The binder in this case covered a largely helical surface near the N-terminus of an archaeal 16S rRNA (guanine(1405)-N(7))-methyltransferase, where many charged side chains flank a short loop. No binding was measured, and all structures and outcomes described here were computed.

Target sequence: MISALKITTVIDEIVGKVLEKKELSGINPEVAEKIVKEHLTKKVTELARNKRFRNKEYKNFIKIVRAQLRKQYGAFQNPAINREELIRKRDYTGLLKSHQSTKERLKFYPEFYKSIFAVTGKPESIIDIGCGMHPLSLECSGIGKVEYLAADISMKDLKIVQEYFNQNKRIKGRTLLFDAVRDEYNFRKKYDLCFVLKLFEILETTKSHRLTEDIVNQLPAKWVAASFSTKTLSNKPMTRARRIWFEVMLKRLKKNFEIIRIPNEIIYVFKQ

Starting sequence of the 68-residue minibinder: MRYKFLIKVFERFFRSGAMSDEQFRSWIKYFKKKIGLSNDDYIKIINIYRRGRNSRSLDEILRILRRR

This is the structural model for those sequences.
């Protein structure tokens, strides 16, 4: 009766507190609420009800939820970073640091590209789905001329990527506002390589993995490099880094794959 | 107010200029569920938003959200 009303109020306050961090404000609040509900304990509920916001266990709960949201929604950047100033100064390293997934990969980009290209060869055309700031890593790739289609749901990220392409005419680059779940895959060209980096783990909301299979079957490229984090949402190493379900899926689709590992990321490279 | 933190997050995101139309709709649908907005209030908020993305539109939307 009275307790049920108070728990929904507590959840709403916690969700607001989680999203108070500027880089998380663009997250769908229903997603944030779902994650809060999944991890909420009686103790944290009581701490929040009593406004014990300085309590160590409450603060740790907020940190865990925020870490999970960053991994799932890594497109929302630190607002203290002026990306427009960084792109004007051609500070591509600073821009790669401004997005969580590319920040984690930054030190390992030469190895990332070397390992992938050892399997695929150097591509002349790339499509990058859910691209974030990744296109700027071409500075570490050793590629000269290349055609690049950078697709993402974030207009803000794509604006920066477009400026990068404008500054680097060796790249025949285009940007596309694209929802990998909802938009049609009406590409009239088959690219040499498709990147789908740390995307499926964000998009997949069910254990059936049907969405991932549907996307893989529509990717317009000869080669696909699809990656997953090897860390939990609380930023700890996963006990099982491989995605066996994804490997089984690829085998069922008769797609041979190579596994590439870099720190914090596992990459499946397969030919279509 | 019960939804104070959520409304503050929405307001700041709106003012930043980075909120997409889809993100705006997601937030208003979320508030409709939480606050219990009538269909009329929901439509009113959408129409205010369509007229322009400015401080006046935001103030009008916030007044509707804060009534309850």
């Amino acid at each position: 009766m009275i307790s049920a009303l108070k728990i929904t109020t507590v959840i709403d306050e916690i969700v607001g507190k989680v999203l108070e961090k500027k880089e998380l404000s663009g997250i769908n609040p229903e997603v944030a609420e779902k994650i809060v509900k999944e991890h909420l304990t009686k103790k944290v509920t009581e701490l929040a009800r009593n406004k014990r916001f300085r309590n160590k266990e409450y603060k740790n709960f907020i940190k865990i939820v925020r870490a999970q949201l960053r991994k799932q929604y890594g497109a929302f950047q630190n607002p203290a970073i002026n990306r427009e100033e960084l792109i004007r100064k051609r500070d591509y390293t600073g821009l790669l640091k401004s997005h969580q997934s590319t920040k984690e990969r930054l030190k390992f980009y030469p190895e990332f590209y070397k390992s992938i290209f050892a399997v695929t060869g150097k591509p002349e055309s790339i499509i990058d789905i859910g691209c974030g700031m990744h296109p700027l890593s071409l500075e570490c790739s050793g590629i000269g001329k290349v055609e690049y289609l950078a697709a993402d749901i974030s207009m803000k990220d794509l604006k920066i990527v477009q400026e990068y392409f404008n500054q680097n005419k060796r790249i025949k680059g285009r940007t596309l506002l694209f929802d990998a779940v909802r938009d049609e895959y009406n590409f009239r060209k088959k690219y040499d390589l498709c990147f789908v980096l740390k995307l499926f783990e964000i998009l997949e909301t069910t254990k059936s993995h049907r969405l991932t299979e549907d996307i893989v079957n529509q990717l317009p490229a000869k080669w696909v490099a699809a990656s997953f984090s090897t860390k939990t949402l609380s930023n700890k190493p996963m006990t099982r880094a491989r995605r066996i379900w994804f490997e089984v899926m690829l085998k069922r689709l008769k797609k041979n794959f190579e596994i590439i590992r870099i720190p914090n990321e596992i990459i499946y490279v397969f030919k279509q | 107010m019960r939804y104070k933190f959520l409304i503050k997050v929405f307001e700041r995101f709106f003012r930043s200029g980075a909120m997409s139309d889809e993100q705006f709709r997601s937030w208003i649908k979320y508030f409709k569920k939480k606050i219990g907005l009538s269909n009329d209030d929901y439509i009113k908020i959408i129409n205010i938003y369509r007229r322009g993305r400015n401080s006046r539109s935001l103030d009008e939307i916030l007044r509707i959200l804060r009534r309850r």

Each variant was made from the best design available at the time, called the parent sequence, and compared with it.

The first mutation, F13S, lay in helix 1 of the binder. The starting design could not be placed reliably on the target, so Phe13 had no assignable partners. The predicted effect on binding was a loss. The serine variant was not reliably placed either, leaving no contacts to explain the result, and it was discarded.

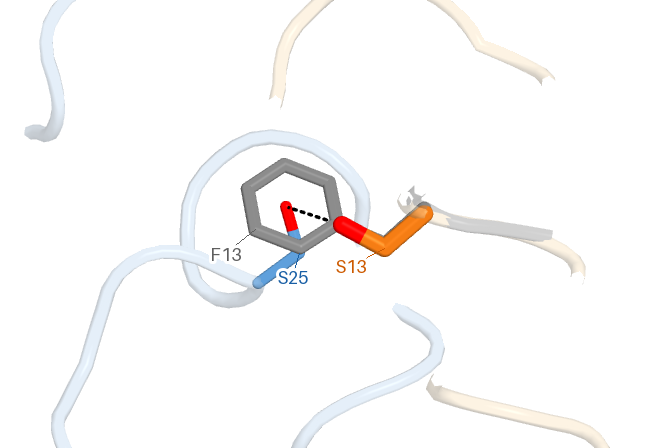
F13S near target Ser25, with the old side chain in gray, the new one in orange and target residues in blue, as in all close-ups. Each close-up shows one of several predicted models, with close polar atoms joined by dashes; a bond that most other predictions lack is treated as absent in the text.

W27Y replaced a helix 2 tryptophan whose partners were likewise unknown. With it applied, predicted binding was enhanced, and the variant became the parent sequence. The binder now had a defined position, with Tyr27 resting against target Pro29 and hydrogen bonding to the backbone of target Ser25. A phenol offers both a flat packing face and a hydroxyl, which together probably anchored the helix.

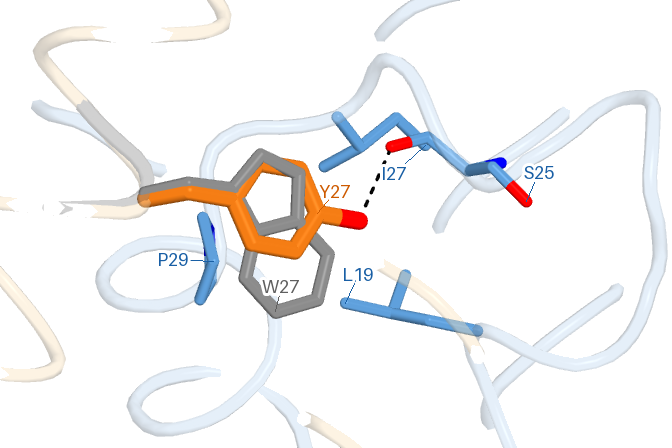
W27Y among target Leu19, Ser25, Ile27 and Pro29.

E22F and Y30N were made together in helix 2. Glu22 had no persistent partner, whereas Tyr30 lay across target Pro29, Glu30 and Glu33 and hydrogen bonded to the last. Expected affinity fell steeply, and the pair was rejected. The binder no longer had a reliable position. Loss of the tyrosine ring was the likelier cause, although the mutations were not separated.

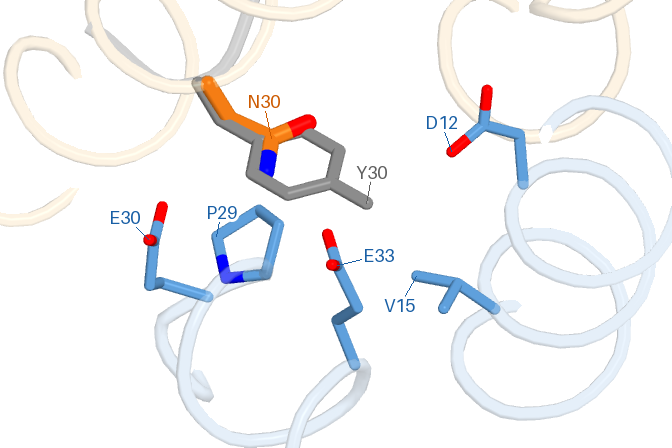
Y30N with target Asp12, Val15, Pro29, Glu30 and Glu33.

D21Y altered a helix 2 aspartate that made no lasting contact with the target. The variant was predicted to bind about as well as the parent sequence, which was retained. Tyr21 found no partner either, presumably explaining the indifference.

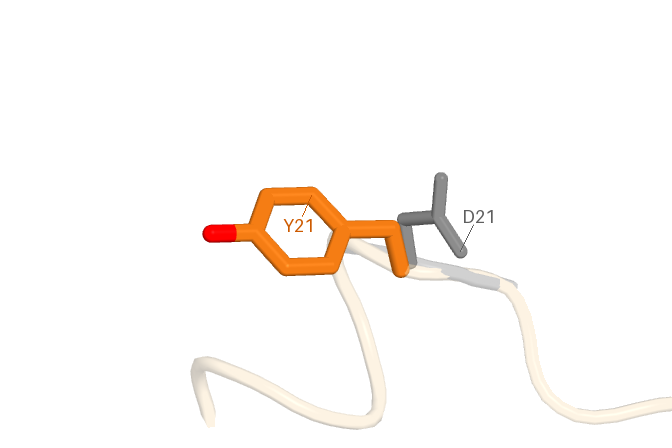
D21Y, with no target residue near enough to draw.

S26N and K33R also fell in helix 2, where Ser26 grazed target Asn28 and Pro29, and Lys33 formed a salt bridge with target Glu30. The exchange gave a stronger predicted binder, and both mutations were kept. In a shifted pose, Asn26 packed against target Asn28, while Arg33 paired with both target Glu30 and Glu33. The broad guanidinium group plausibly suited the neighboring carboxylates, but either mutation could have supplied the gain.

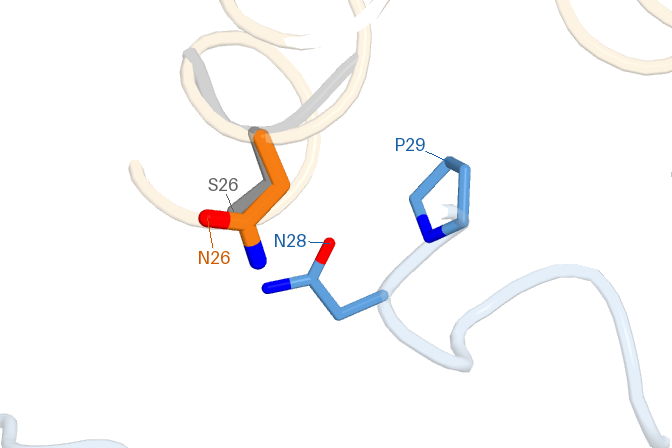
S26N beside target Asn28 and Pro29.

F5Q was combined with K34N. Phe5, in helix 1, had lain against target Glu13, Gly16, Lys17 and Phe53, and Lys34, in helix 2, had formed salt bridges with target Asp12 and Glu33. The modelled interface was worse than that of the parent sequence, and neither mutation was kept. Placement of the binder became uncertain, perhaps through loss of nonpolar packing, charge pairing or both.

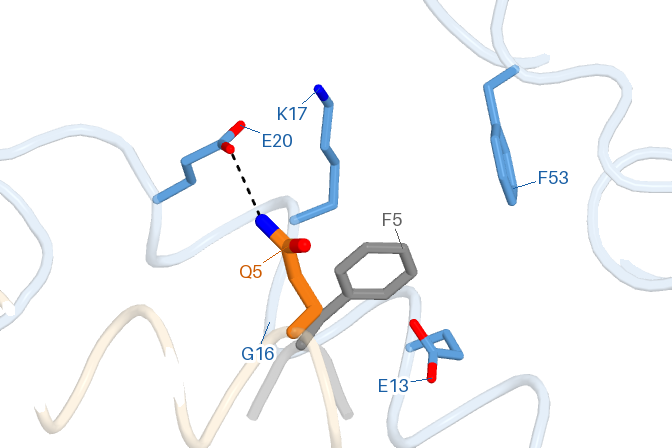
F5Q with target Glu13, Gly16, Lys17, Glu20 and Phe53.

N26Y replaced the helix 2 asparagine that touched target Asn28. The prediction was a loss of binding, so Asn26 stayed. Tyr26 touched the same residue, and the contacts gave no clear reason for the decline.

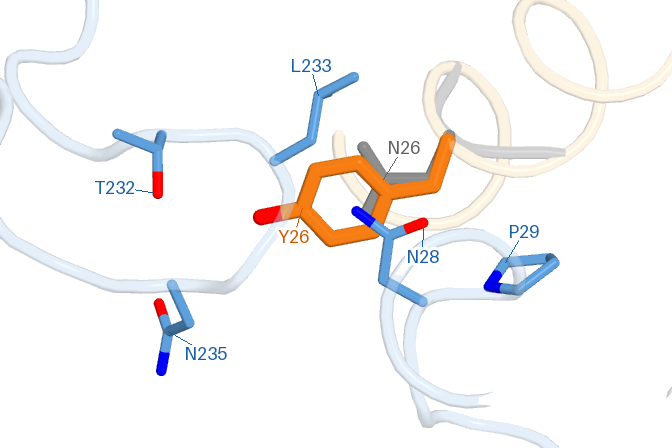
N26Y with target Asn28, Pro29, Thr232, Leu233 and Asn235.

F5L changed only the helix 1 phenylalanine lying on target Glu13, Gly16, Lys17 and Phe53. Computed binding improved, and the mutation was carried forward. Leu5 kept target Gly16 and Lys17 and reached Glu20 in place of Glu13 and Phe53, while binder Arg12 ceased to pack against Glu20. A smaller aliphatic group may have sat more comfortably over the helix surface left open by the glycine.

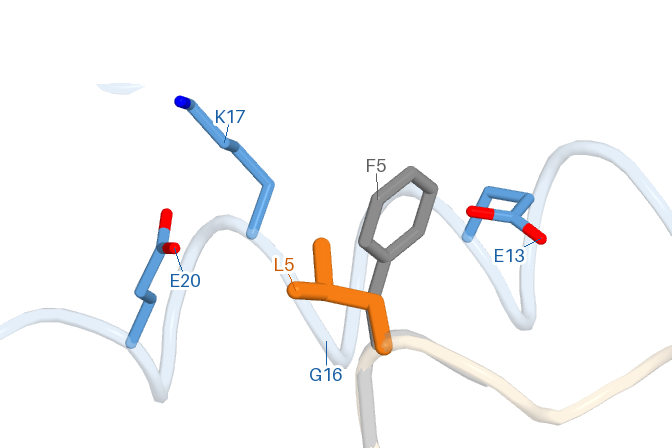
F5L against target Glu13, Gly16, Lys17 and Glu20.

L5I was paired with R50W. Leu5 had touched target Gly16, Lys17 and Glu20, and Arg50, in helix 3, had touched target Ile153 and Val181. Predicted affinity dropped, and the pair was set aside. Ile5 lost the Lys17 contact, while Trp50 met target Ile153, Leu199 and Leu203. The β-branched isoleucine may have fitted the helical interface less well, but the tryptophan could equally have been responsible.

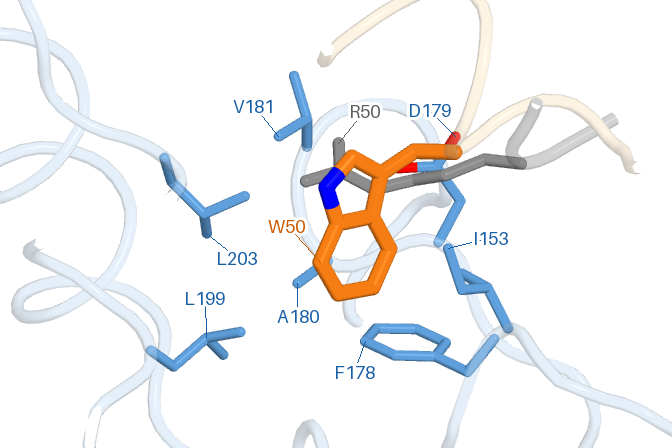
R50W amid target residues including Ile153, Val181, Leu199 and Leu203.

Y27V replaced the helix 2 tyrosine that engaged target Pro29 and the Ser25 backbone. The variant was predicted to bind far worse and was discarded. Val27 still touched Pro29, and binder Val9 gained a contact with target Ser25, but the hydrogen bond was gone. Since tryptophan had also fared worse than tyrosine, the site appeared to favor a suitably placed hydroxyl on a ring over hydrophobicity alone.

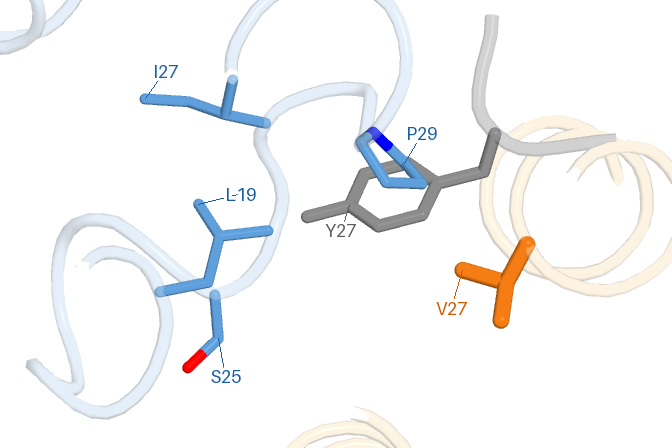
Y27V among target Leu19, Ser25, Ile27 and Pro29.

K29N and I43Q came next. Lys29, in helix 2, had rested on target Leu233, and Ile43, in helix 3, had only brushed target Thr205. The computed interface surpassed that of the parent sequence, and both mutations were adopted. Neither new residue held a consistent contact with the target, so the gain remained unexplained and could not be assigned to either.

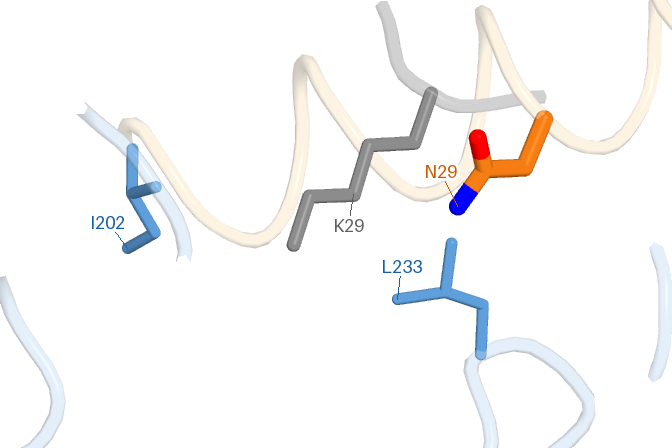
K29N near target Ile202 and Leu233.

R2M accompanied K34R. Arg2, in the binder's N-terminal loop, had skimmed target Thr8, Thr9 and Asp12, while Lys34 paired with target Asp12 and Glu33. With both applied, predicted binding was reduced, and the parent sequence stood. Met2 had no stable partner. Arg34 preserved both salt bridges and packed against Glu33, but lay close to target Lys37. The pose shifted, and a hydrogen bond to target Asp12 was lost by binder Tyr3 and gained by binder Tyr30. Repulsion from Lys37 possibly contributed, though the mutations were not tested singly.

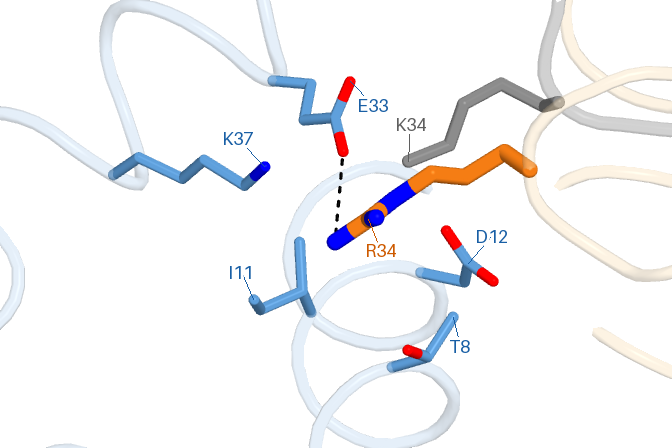
K34R with target Thr8, Ile11, Asp12, Glu33 and Lys37.

R25Y changed a helix 2 arginine with no regular partner on the target. It made no real difference to expected affinity and was not retained. Tyr25 was similarly unengaged, suggesting that this position lay outside the interface.

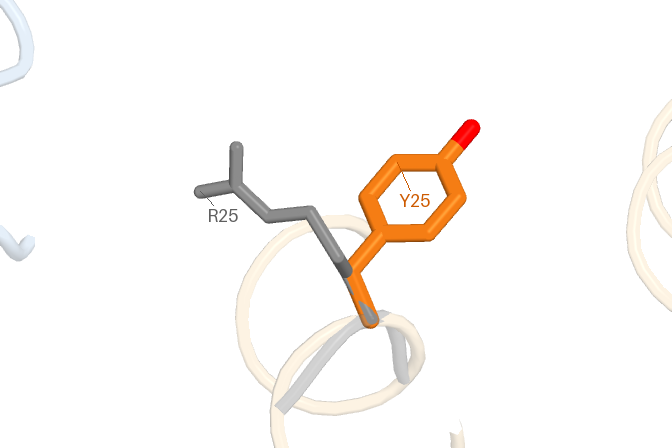
R25Y, with no target residue close enough to show.

R12K replaced a helix 1 arginine that lay against target Lys22 and hydrogen bonded to target Ser25 and the Glu20 backbone. The variant bound worse in the model, and Arg12 was kept. The binder shifted, and Lys12 sustained none of these contacts. Positive charge alone seemed insufficient, probably because lysine lacks the reach and the spread of hydrogen bond donors that arginine provides.

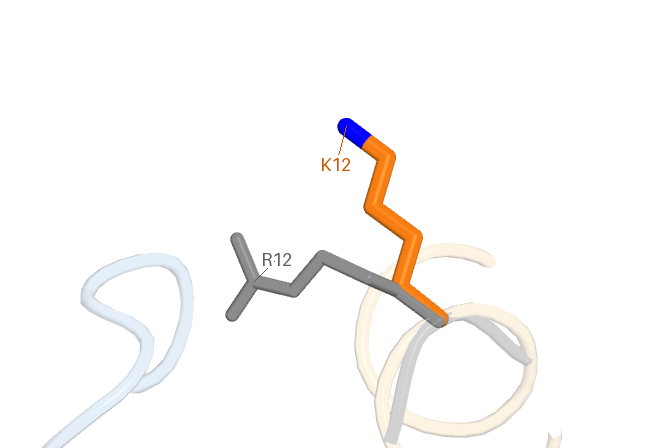
R12K, with no target residue within drawing range.

Y3M lay in the N-terminal loop, where Tyr3 both touched and hydrogen bonded to target Asp12. The swap produced a stronger predicted binder and was accepted. Met3 kept the packing without the hydrogen bond. That bond may have been worth little in competition with water, although the contacts did not reveal why methionine did better.

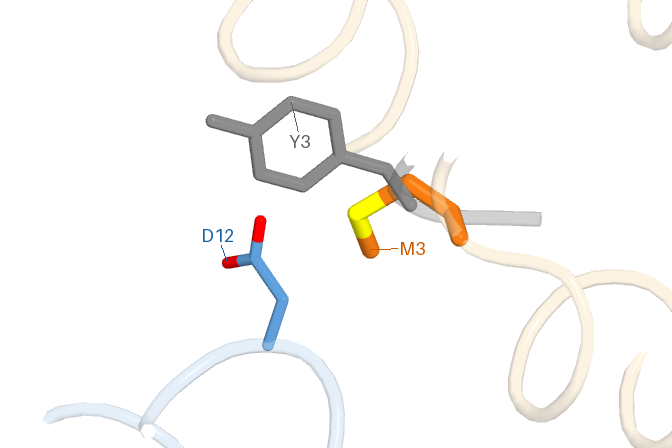
Y3M beside target Asp12.

Y30R replaced the helix 2 tyrosine that covered target Pro29, Glu30 and Glu33 and hydrogen bonded to Glu33. The modelled interface was far worse than that of the parent sequence, and the mutation was rejected. As in the variant carrying asparagine here, the binder could not be placed with confidence. Even beside acidic residues, a positive charge apparently could not substitute for the phenol ring.

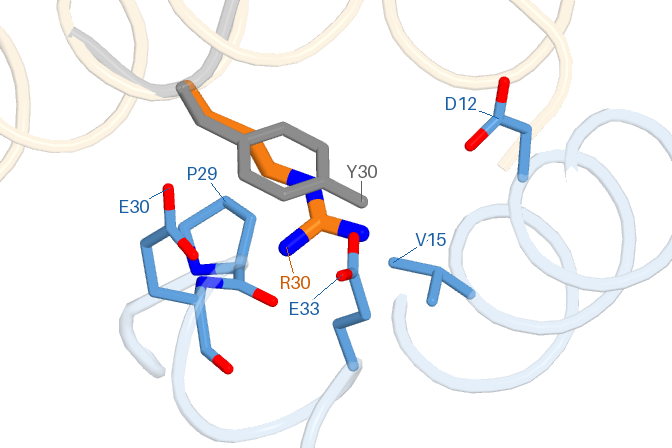
Y30R with target Asp12, Val15, Pro29, Glu30 and Glu33.

The best design overall carried Y3M, F5L, S26N, W27Y, K29N, K33R and I43Q. It had a confidently modelled interface and was predicted to bind far better than the starting design.

Final sequence: MRMKLLIKVFERFFRSGAMSDEQFRNYINYFKRKIGLSNDDYQKIINIYRRGRNSRSLDEILRILRRR

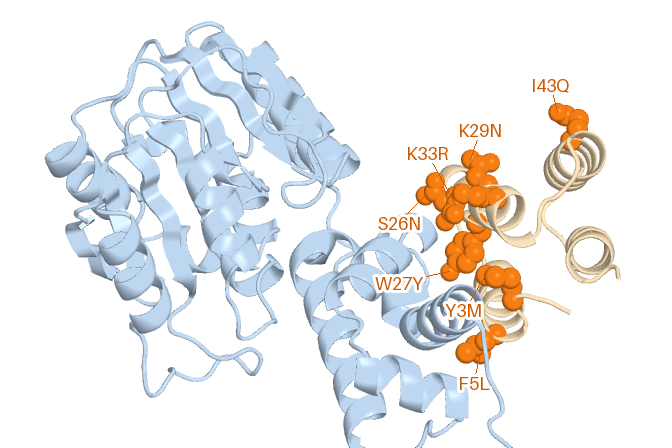
The final complex, with the target in pale blue, the binder in pale orange and side chains that differ from the start as orange spheres.

On this target, the predictions favored a binder built around two tyrosines in helix 2, with Tyr27 reaching the backbone of target Ser25, Tyr30 reaching target Glu33, and both packed against target Pro29. Beside them, binder Arg33 and Lys34 complemented the acidic patch of target Asp12, Glu30 and Glu33, while the amides of binder Gln23 and Asn26 met Gly26 and Asn28 in the target loop. In helix 1, the predictions preferred leucine at position 5, over target Gly16, and arginine at position 12, linking target Glu20 and Ser25. Binder Leu6, Val9 and Phe13 supplied further nonpolar packing, as did Met3 in the preceding loop. Tyrosines added at the unengaged positions 21 and 25 brought no predicted benefit. The changes to avoid were replacement of either central tyrosine, lysine at position 12, serine at 13 and tyrosine at 26, with weaker evidence, from paired mutations only, against altering Lys34.